The target is a DUF3139 domain-containing protein from Clostridium.

Target sequence: MFDKLNKKWITKHKIVTVLIGLCFTQMAVIGYKKYQVYNNVRAYLINTKGYKAQNIKKIKVTHTYLGIILGPSSYPISVVFTDEPNALYQYAGYDKIYQLGVAGKPNEGKDFKYFEKPNVSK

Starting nanobody, numbered sequentially along the chain: EVQLVESGGGLVQPGRSLTLSCAASGSPVRSYLMGWYRQAPGKQRELVAAIGMEETFYADSVKGRFTISRDNAKNSIYLQMNSLRPEDTALYYCARISFFDPELMYWGQGTQVTVSS

Predicted starting complex, target first:
Amino acid sequence: MFDKLNKKWITKHKIVTVLIGLCFTQMAVIGYKKYQVYNNVRAYLINTKGYKAQNIKKIKVTHTYLGIILGPSSYPISVVFTDEPNALYQYAGYDKIYQLGVAGKPNEGKDFKYFEKPNVSK
Amino acid sequence: EVQLVESGGGLVQPGRSLTLSCAASGSPVRSYLMGWYRQAPGKQRELVAAIGMEETFYADSVKGRFTISRDNAKNSIYLQMNSLRPEDTALYYCARISFFDPELMYWGQGTQVTVSS
């Protein structure tokens, strides 16, 4: 009886310890992937789109388990540009970054400056 | 003001099809990430399908059965739902999607889809 109770108690603490370790490992993997996505979107905006760094006010990356944006995992991206403070540009991807669309409002009387129009040049 | 109005829900038998429609007013749909969410009783609201500027996205549970589309001339999006299953039973919402700012997120009032044998 005493040995059976001790084994259950040790097994419960071992299970809890393993679960805590898995949570920390997953948090670390997510943090690393967010950093990689941040670098990839910054490189996309500067190197592929040719924007100047001073035009990029803010880049935010988060992690989500949305079934559409999650393949194995997904990291939605938002970008605010310095000259369009009320527009939120939304991107997705991990290695290859692409624009999903905008949110919010353009500057009064103008279109969204950084909107990437669909390719119609065929 | 942005308004989203869903239509096309109803009661259908398993294996049948429905088309949901969402008419937007107050902003053009062409520039925004648009999509369909659903919420079954007792469950969290989940994203079903989204349509970006050139690409479409689907939850794994509906991939191959559902198709999202956009008609910029009618300022509308649609969800074609084929091979419906009882687990697709939910209240379906049209949305203009913002991942980071809930104040930029806009919802329709929803249309009920019920799949029952």

All the structures and binding effects described here were computed, and none was measured.

## Positions 30 and 55

Tyrosine in place of Arg30 in CDR1, together with histidine in place of Glu55 in CDR2, greatly boosted predicted affinity. Arg30 had only grazed the target's Phe115, whereas the tyrosine packed against it, plausibly because one aromatic ring suits another. His55 lay against the target's Tyr98, as the glutamate had. Neither mutation was tried alone, so the credit belongs to the pair. This variant became the working design.

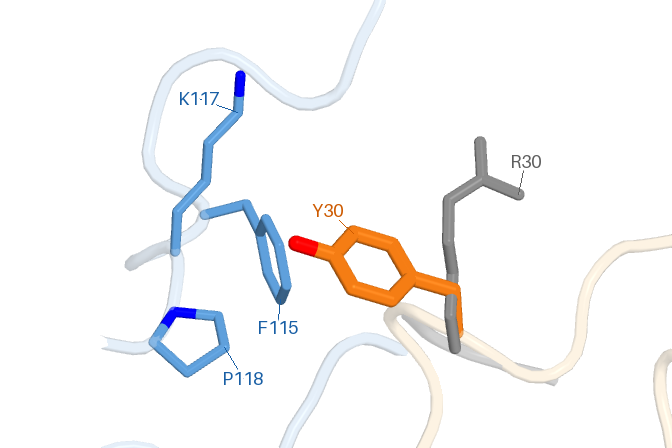
Tyrosine (orange) in place of Arg30 (gray), with the target's Phe115, Lys117 and Pro118 in blue. Only one of the repeated predictions is pictured each time, with dashes for its possible hydrogen bonds; the text counts only contacts that most of the models share.

## Tryptophan at 32

Tryptophan in place of Tyr32, in CDR1, was predicted to be highly detrimental to binding and was dropped. The tyrosine had rested on the target's Val102, Ala103 and Phe112 and hydrogen-bonded to the backbone of Gly104. The variant could not be placed reliably on the target, so a poor fit of the larger ring is only a guess.

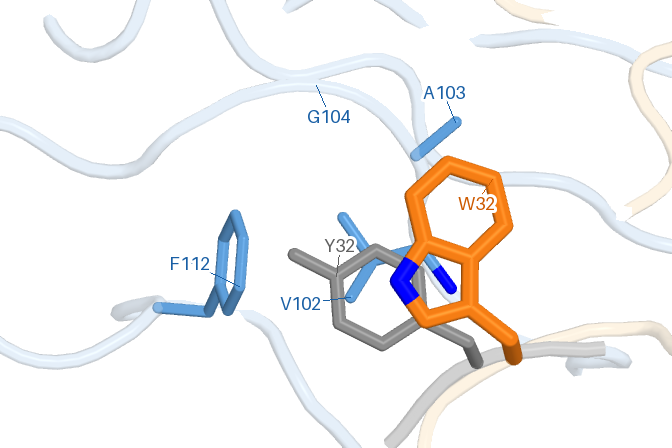
Tryptophan in place of Tyr32, with the target's Val102, Ala103, Gly104 and Phe112.

## Positions 32 and 100

The thing to know about aspartate in place of Tyr32, combined with proline in place of Phe100 in CDR3, is that it severely weakened the modelled interaction. Gone were both the tyrosine and the ring that had covered the target's Thr62, Pro76, Ile77 and Ser78. No dependable binding geometry emerged, the blame could not be divided, and neither mutation was kept.

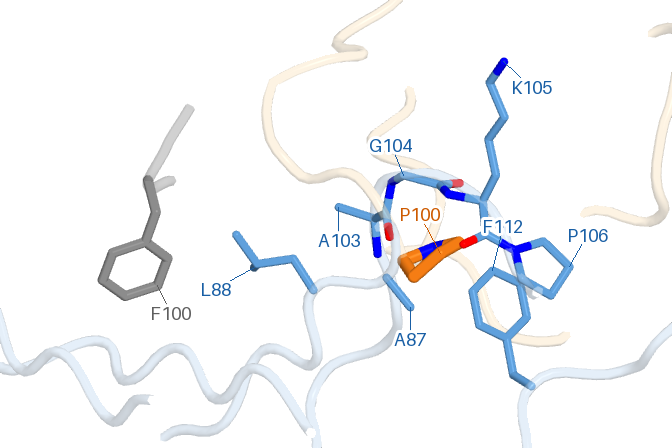
Proline in place of Phe100, superposed on the working design's pose, with target residues including Leu88, Ala103 and Gly104.

## Leucine at 32

Modelling suggested that leucine in place of Tyr32 greatly loosened binding, and the working design stood. Again the complex was too uncertain to read. Leucine is hydrophobic but lacks tyrosine's reach, flat face and hydroxyl, so hydrophobicity alone seems insufficient beside the target's Phe112.

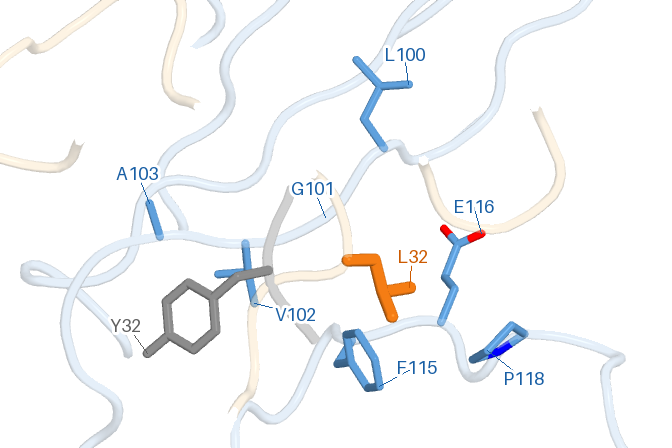
Leucine in place of Tyr32, with target residues including Val102, Ala103 and Phe115.

## Positions 53 and 99

Leucine in place of Met53 in CDR2, with glutamine in place of Phe99 in CDR3, largely spared predicted affinity. Leucine touched the target's Phe115, as methionine had, and lay along Gln99 to Gly101 with a backbone hydrogen bond to Leu100. The binder's new glutamine gave up the ring's contacts with the target's Leu70 and Leu100, but still reached Pro76 and kept the backbone bond to Gln90. The pair was not adopted.

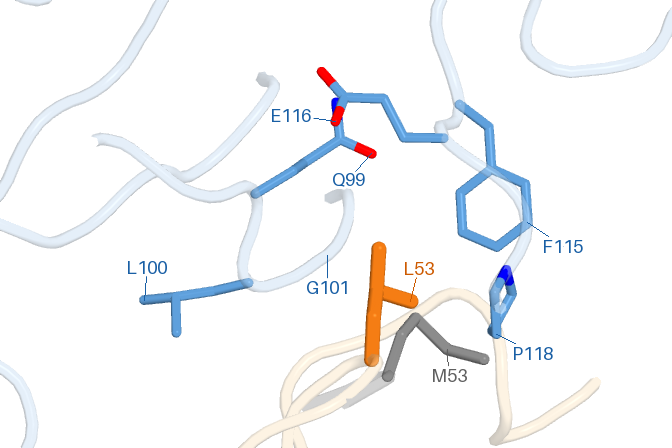
Leucine in place of Met53, with the target's Gln99, Leu100, Gly101 and Phe115.

## Arginine at 100

Relative to the working design, arginine in place of Phe100 was predicted to be very harmful to binding and was rejected. The side chain left the target patch formed by Thr62, Pro76, Ile77 and Ser78 and lay against Lys60 and Leu88, close to Lys58. Lost ring packing and repulsion from the lysines probably both contributed.

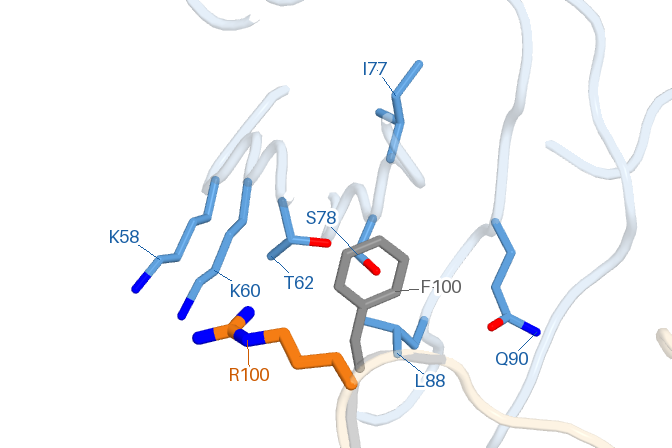
Arginine in place of Phe100, with the target's Lys58, Lys60, Thr62 and Leu88.

## Serine at 99

Serine in place of Phe99 sharply weakened the computed interaction and was discarded. The backbone bond to the target's Gln90 survived, but packing against Leu70, Pro76 and Leu100 did not. The nanobody also shifted, its Tyr32 losing the bond to target Gly104 and its Phe57 leaving target Ile69. Given the earlier glutamine variant, serine may simply be too short to brace this loop.

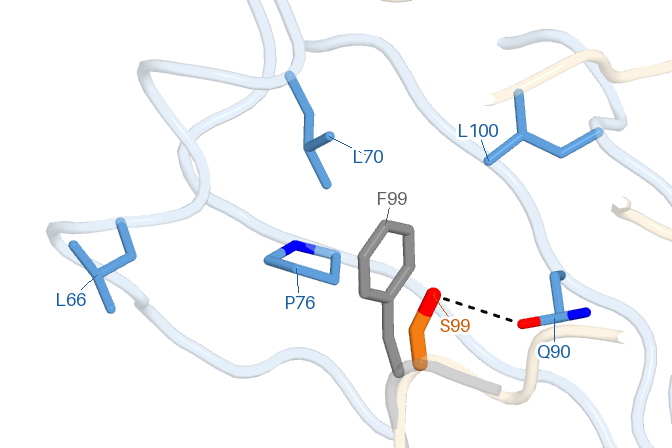
Serine in place of Phe99, with the target's Leu70, Pro76, Gln90 and Leu100.

## Glycine at 99

The calculations suggested that glycine in place of Phe99 made binding far looser, and it was not kept. They gave no trustworthy arrangement of the complex. Glycine offers nothing to lay against the target's Pro76 and may also make CDR3 more flexible, which would fit a need for a substantial side chain here.

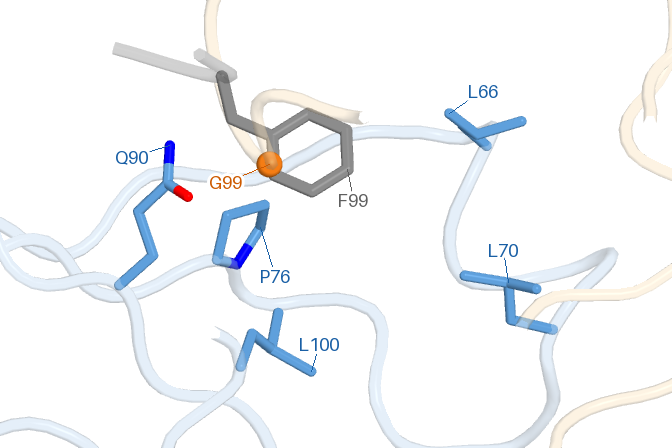
Glycine in place of Phe99, with the target's Leu70, Pro76, Gln90 and Leu100.

## Isoleucine at 31

Isoleucine in place of Ser31, in CDR1, boosted predicted affinity and entered the working design. It preserved serine's main-chain hydrogen bond with the target's Val102 and its contact with Phe115, while adding packing against Val102 and Phe112. Covering this hydrophobic surface apparently outweighed a loss next door, where the binder's Tyr32 gave up its bond to target Gly104 and its contact with Phe112.

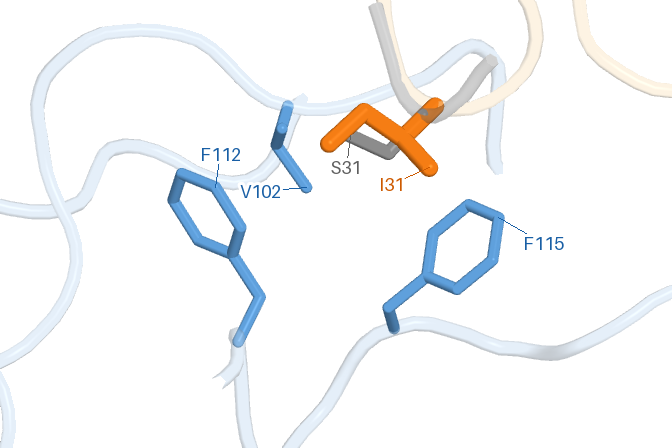
Isoleucine in place of Ser31, with the target's Val102, Phe112 and Phe115.

## Glycine at 53

Glycine in place of Met53 was predicted to benefit binding and was carried forward. Methionine's packing along the target's Gln99 to Gly101, Phe115 and Glu116 disappeared, but the main-chain bond with Leu100 held. Elsewhere, the binder's Tyr30 reached target Pro118, its Glu54 hydrogen-bonded to the backbone of target Asn119, and its Tyr32 traded target Val102 for Phe112. Removing the side chain may have let the neighbouring residues settle closer.

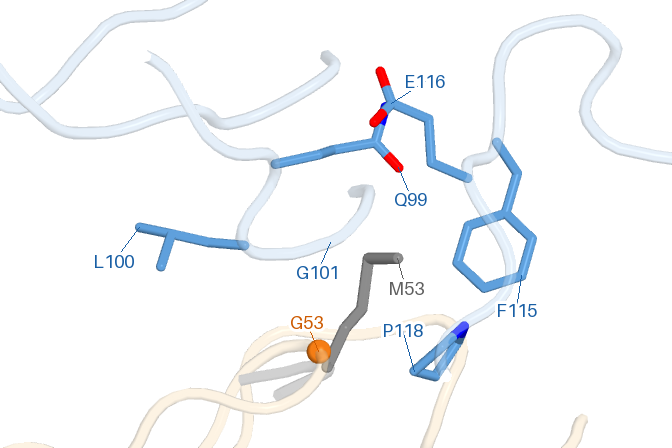
Glycine in place of Met53, with the target's Gln99, Leu100, Phe115 and Pro118.

## Valine at 52

The point about valine in place of Gly52, in CDR2, is that it greatly weakened the predicted interaction. Glycine had only brushed the target's Gln99 and Leu100. Valine packed against Leu100, but the binder's Gly53 lost its backbone bond to that residue, and its Phe57 and Phe99 both left target Leu70. New binder contacts with the target's Ile68 and Ile69 evidently did not compensate, and glycine stayed.

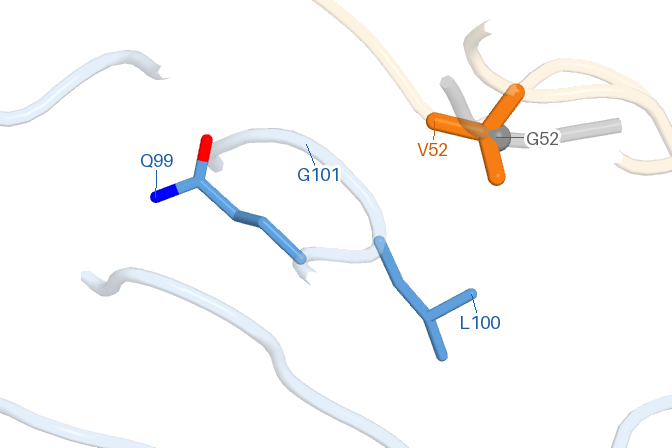
Valine in place of Gly52, with the target's Gln99, Leu100 and Gly101.

## Positions 58 and 100

The modelled complex suggested that asparagine in place of Tyr58 in CDR2, with tyrosine in place of Phe100, hardly changed binding. Tyr58 had only skimmed the target's Ile69, and asparagine found no lasting partner. Tyr100 left the target's Val61, Thr62, Pro76 and Ile77, kept Lys60 and Ser78, reached Leu88 and hydrogen-bonded to Lys58. This looked like an even exchange of packing for polar contact, and the working design was unchanged.

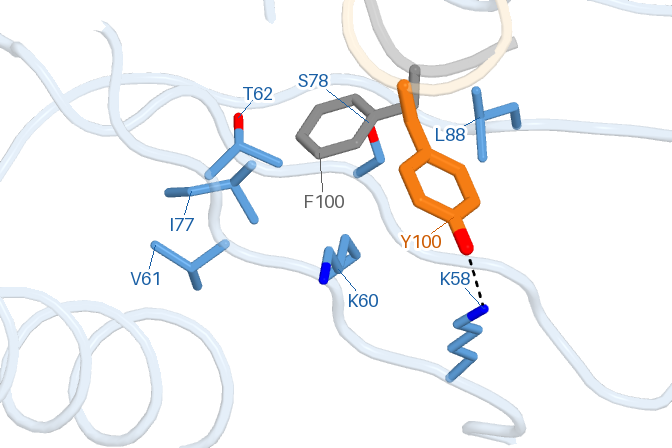
Tyrosine in place of Phe100, with the target's Lys58, Lys60, Ser78 and Leu88.

## Tryptophan at 52

Tryptophan in place of Gly52 compromised predicted affinity and was set aside. Unlike glycine, it spread across the target's Gln99 to Gly101, Phe115 and Pro118, and hydrogen-bonded to the Gln99 backbone. As with valine, however, the bond between binder Gly53 and target Leu100 broke, suggesting that this backbone pairing mattered more than the added surface.

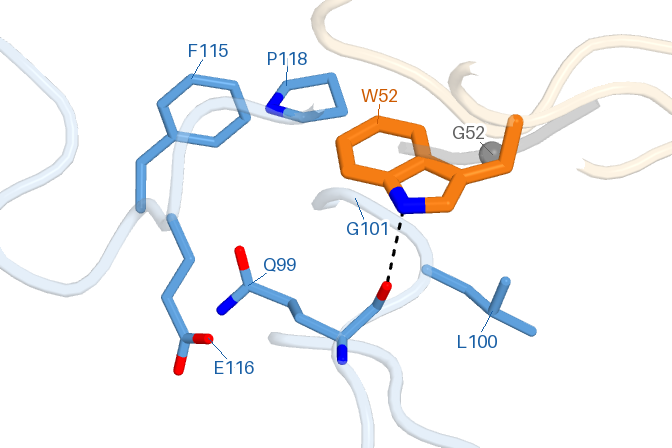
Tryptophan in place of Gly52, with the target's Gln99, Leu100, Phe115 and Pro118.

## Arginine at 32

Arginine in place of Tyr32 was predicted to be roughly neutral for binding and was not taken up. It kept tyrosine's contact with the target's Phe112 and added hydrogen bonds to the backbones of Val102 and Gly104. A long side chain with a flat group and polar tip may stand in for tyrosine, although the earlier mutations here were made in a different working design.

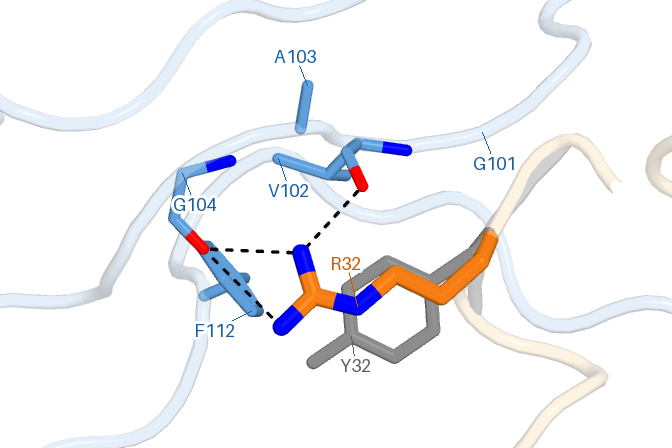
Arginine in place of Tyr32, with the target's Val102, Gly104 and Phe112.

## Methionine at 57

Methionine in place of Phe57, in CDR2, left the computed interaction essentially alone, and phenylalanine remained. The ring had touched the target's Ile69, Leu70, Tyr98 and Leu100, whereas methionine reached only the leucines. Hydrophobic contact with those may be most of what this position needs.

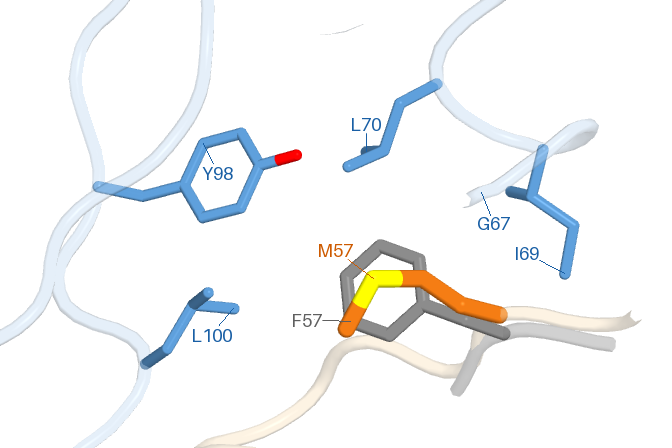
Methionine in place of Phe57, with the target's Ile69, Leu70, Tyr98 and Leu100.

## Methionine at 52

The model suggested that methionine in place of Gly52 loosened binding, so it was dropped. It gained packing against the target's Leu100, Gly101, Phe115 and Pro118, but binder Tyr30 lost Pro118, and binder Gly53 again lost its bond with Leu100. Branched, aromatic and flexible side chains had all broken that bond, implying that the loop needs glycine to approach the target strand properly.

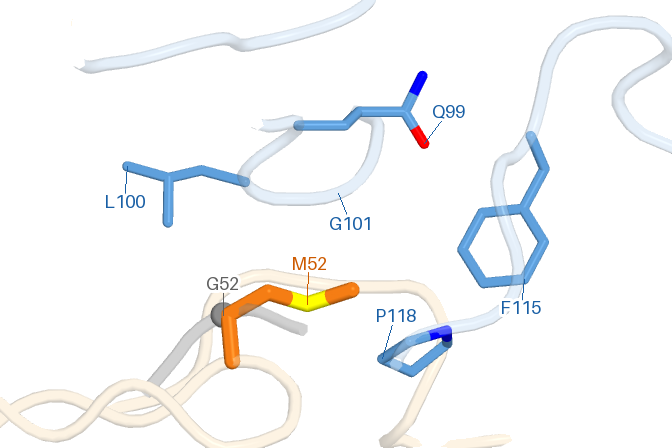
Methionine in place of Gly52, with the target's Leu100, Gly101, Phe115 and Pro118.

## Phenylalanine at 30

Phenylalanine in place of Tyr30 spared predicted affinity without clearly improving it, and tyrosine was retained. The ring stayed on the target's Phe115 but no longer met Lys117 or Pro118. The hydroxyl therefore seemed dispensable, with aromatic packing against Phe115 the likelier contribution.

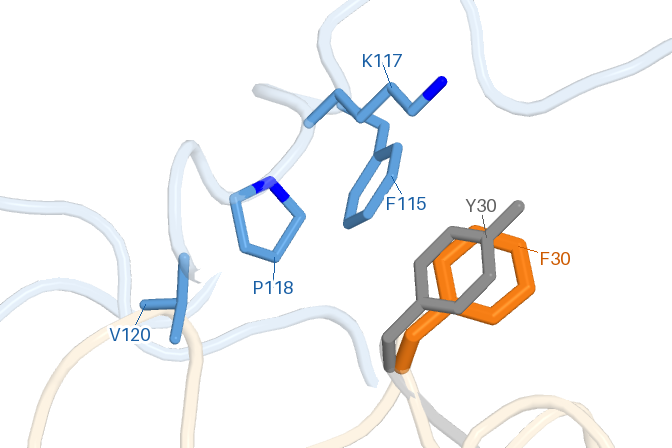
Phenylalanine in place of Tyr30, with the target's Phe115, Lys117, Pro118 and Val120.

## Arginine at 53

Arginine in place of Gly53 was predicted to be detrimental to binding and was not kept. It retained the backbone bond with the target's Leu100, packed against Gln99, Phe115 and Glu116, and hydrogen-bonded to the Gln99 and Glu116 backbones. Yet binder Tyr30 lost target Pro118, a contact gained when methionine was removed. Bulk here may hinder the neighbours, though the contacts do not fully explain the result.

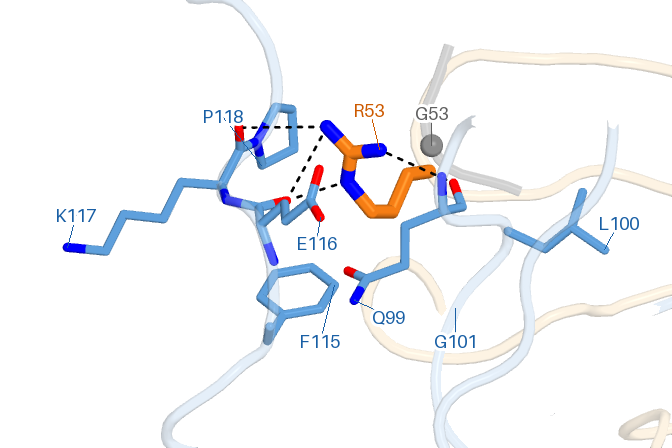
Arginine in place of Gly53, with the target's Gln99, Leu100, Phe115 and Glu116.

## The resulting design

The best design overall carried tyrosine in place of Arg30, isoleucine in place of Ser31, glycine in place of Met53 and histidine in place of Glu55. It was predicted to bind far better than the start, with a confidently modelled interface.

Final sequence: EVQLVESGGGLVQPGRSLTLSCAASGSPVYIYLMGWYRQAPGKQRELVAAIGGEHTFYADSVKGRFTISRDNAKNSIYLQMNSLRPEDTALYYCARISFFDPELMYWGQGTQVTVSS

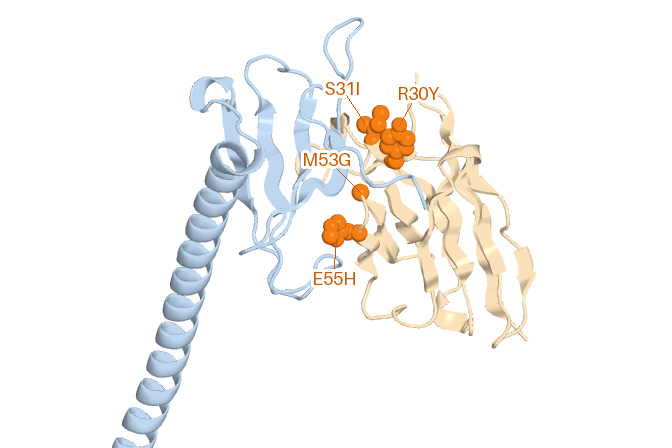
The whole final complex, with the target pale blue, the binder pale orange and the side chains that differ from the start as orange spheres.

## What this target wants

In CDR1, the predictions favor hydrophobic cover for the target's Val102, Phe112 and Phe115, supplied by an aromatic ring at binder position 30 and isoleucine at 31. Position 32 accepted tyrosine or arginine, while tryptophan and leucine fared badly.

In CDR2, they favor glycine at both 52 and 53, with the backbone of 53 bonded to the target's Leu100. Larger residues there are best avoided, even when they add contacts. Phenylalanine or methionine at 57 suited the target's leucines. Histidine at 55 sat against target Tyr98, but its own contribution was never isolated.

In CDR3, they favor a side chain at 99 long enough to reach the target's Pro76, and an uncharged aromatic ring at 100 beside target Lys60 and Ser78. Phenylalanine served at both, while glutamine at 99 and tyrosine at 100 were each tolerated within a double mutation. They argue against serine or glycine at 99, and against a positive charge at 100 next to the target's lysines.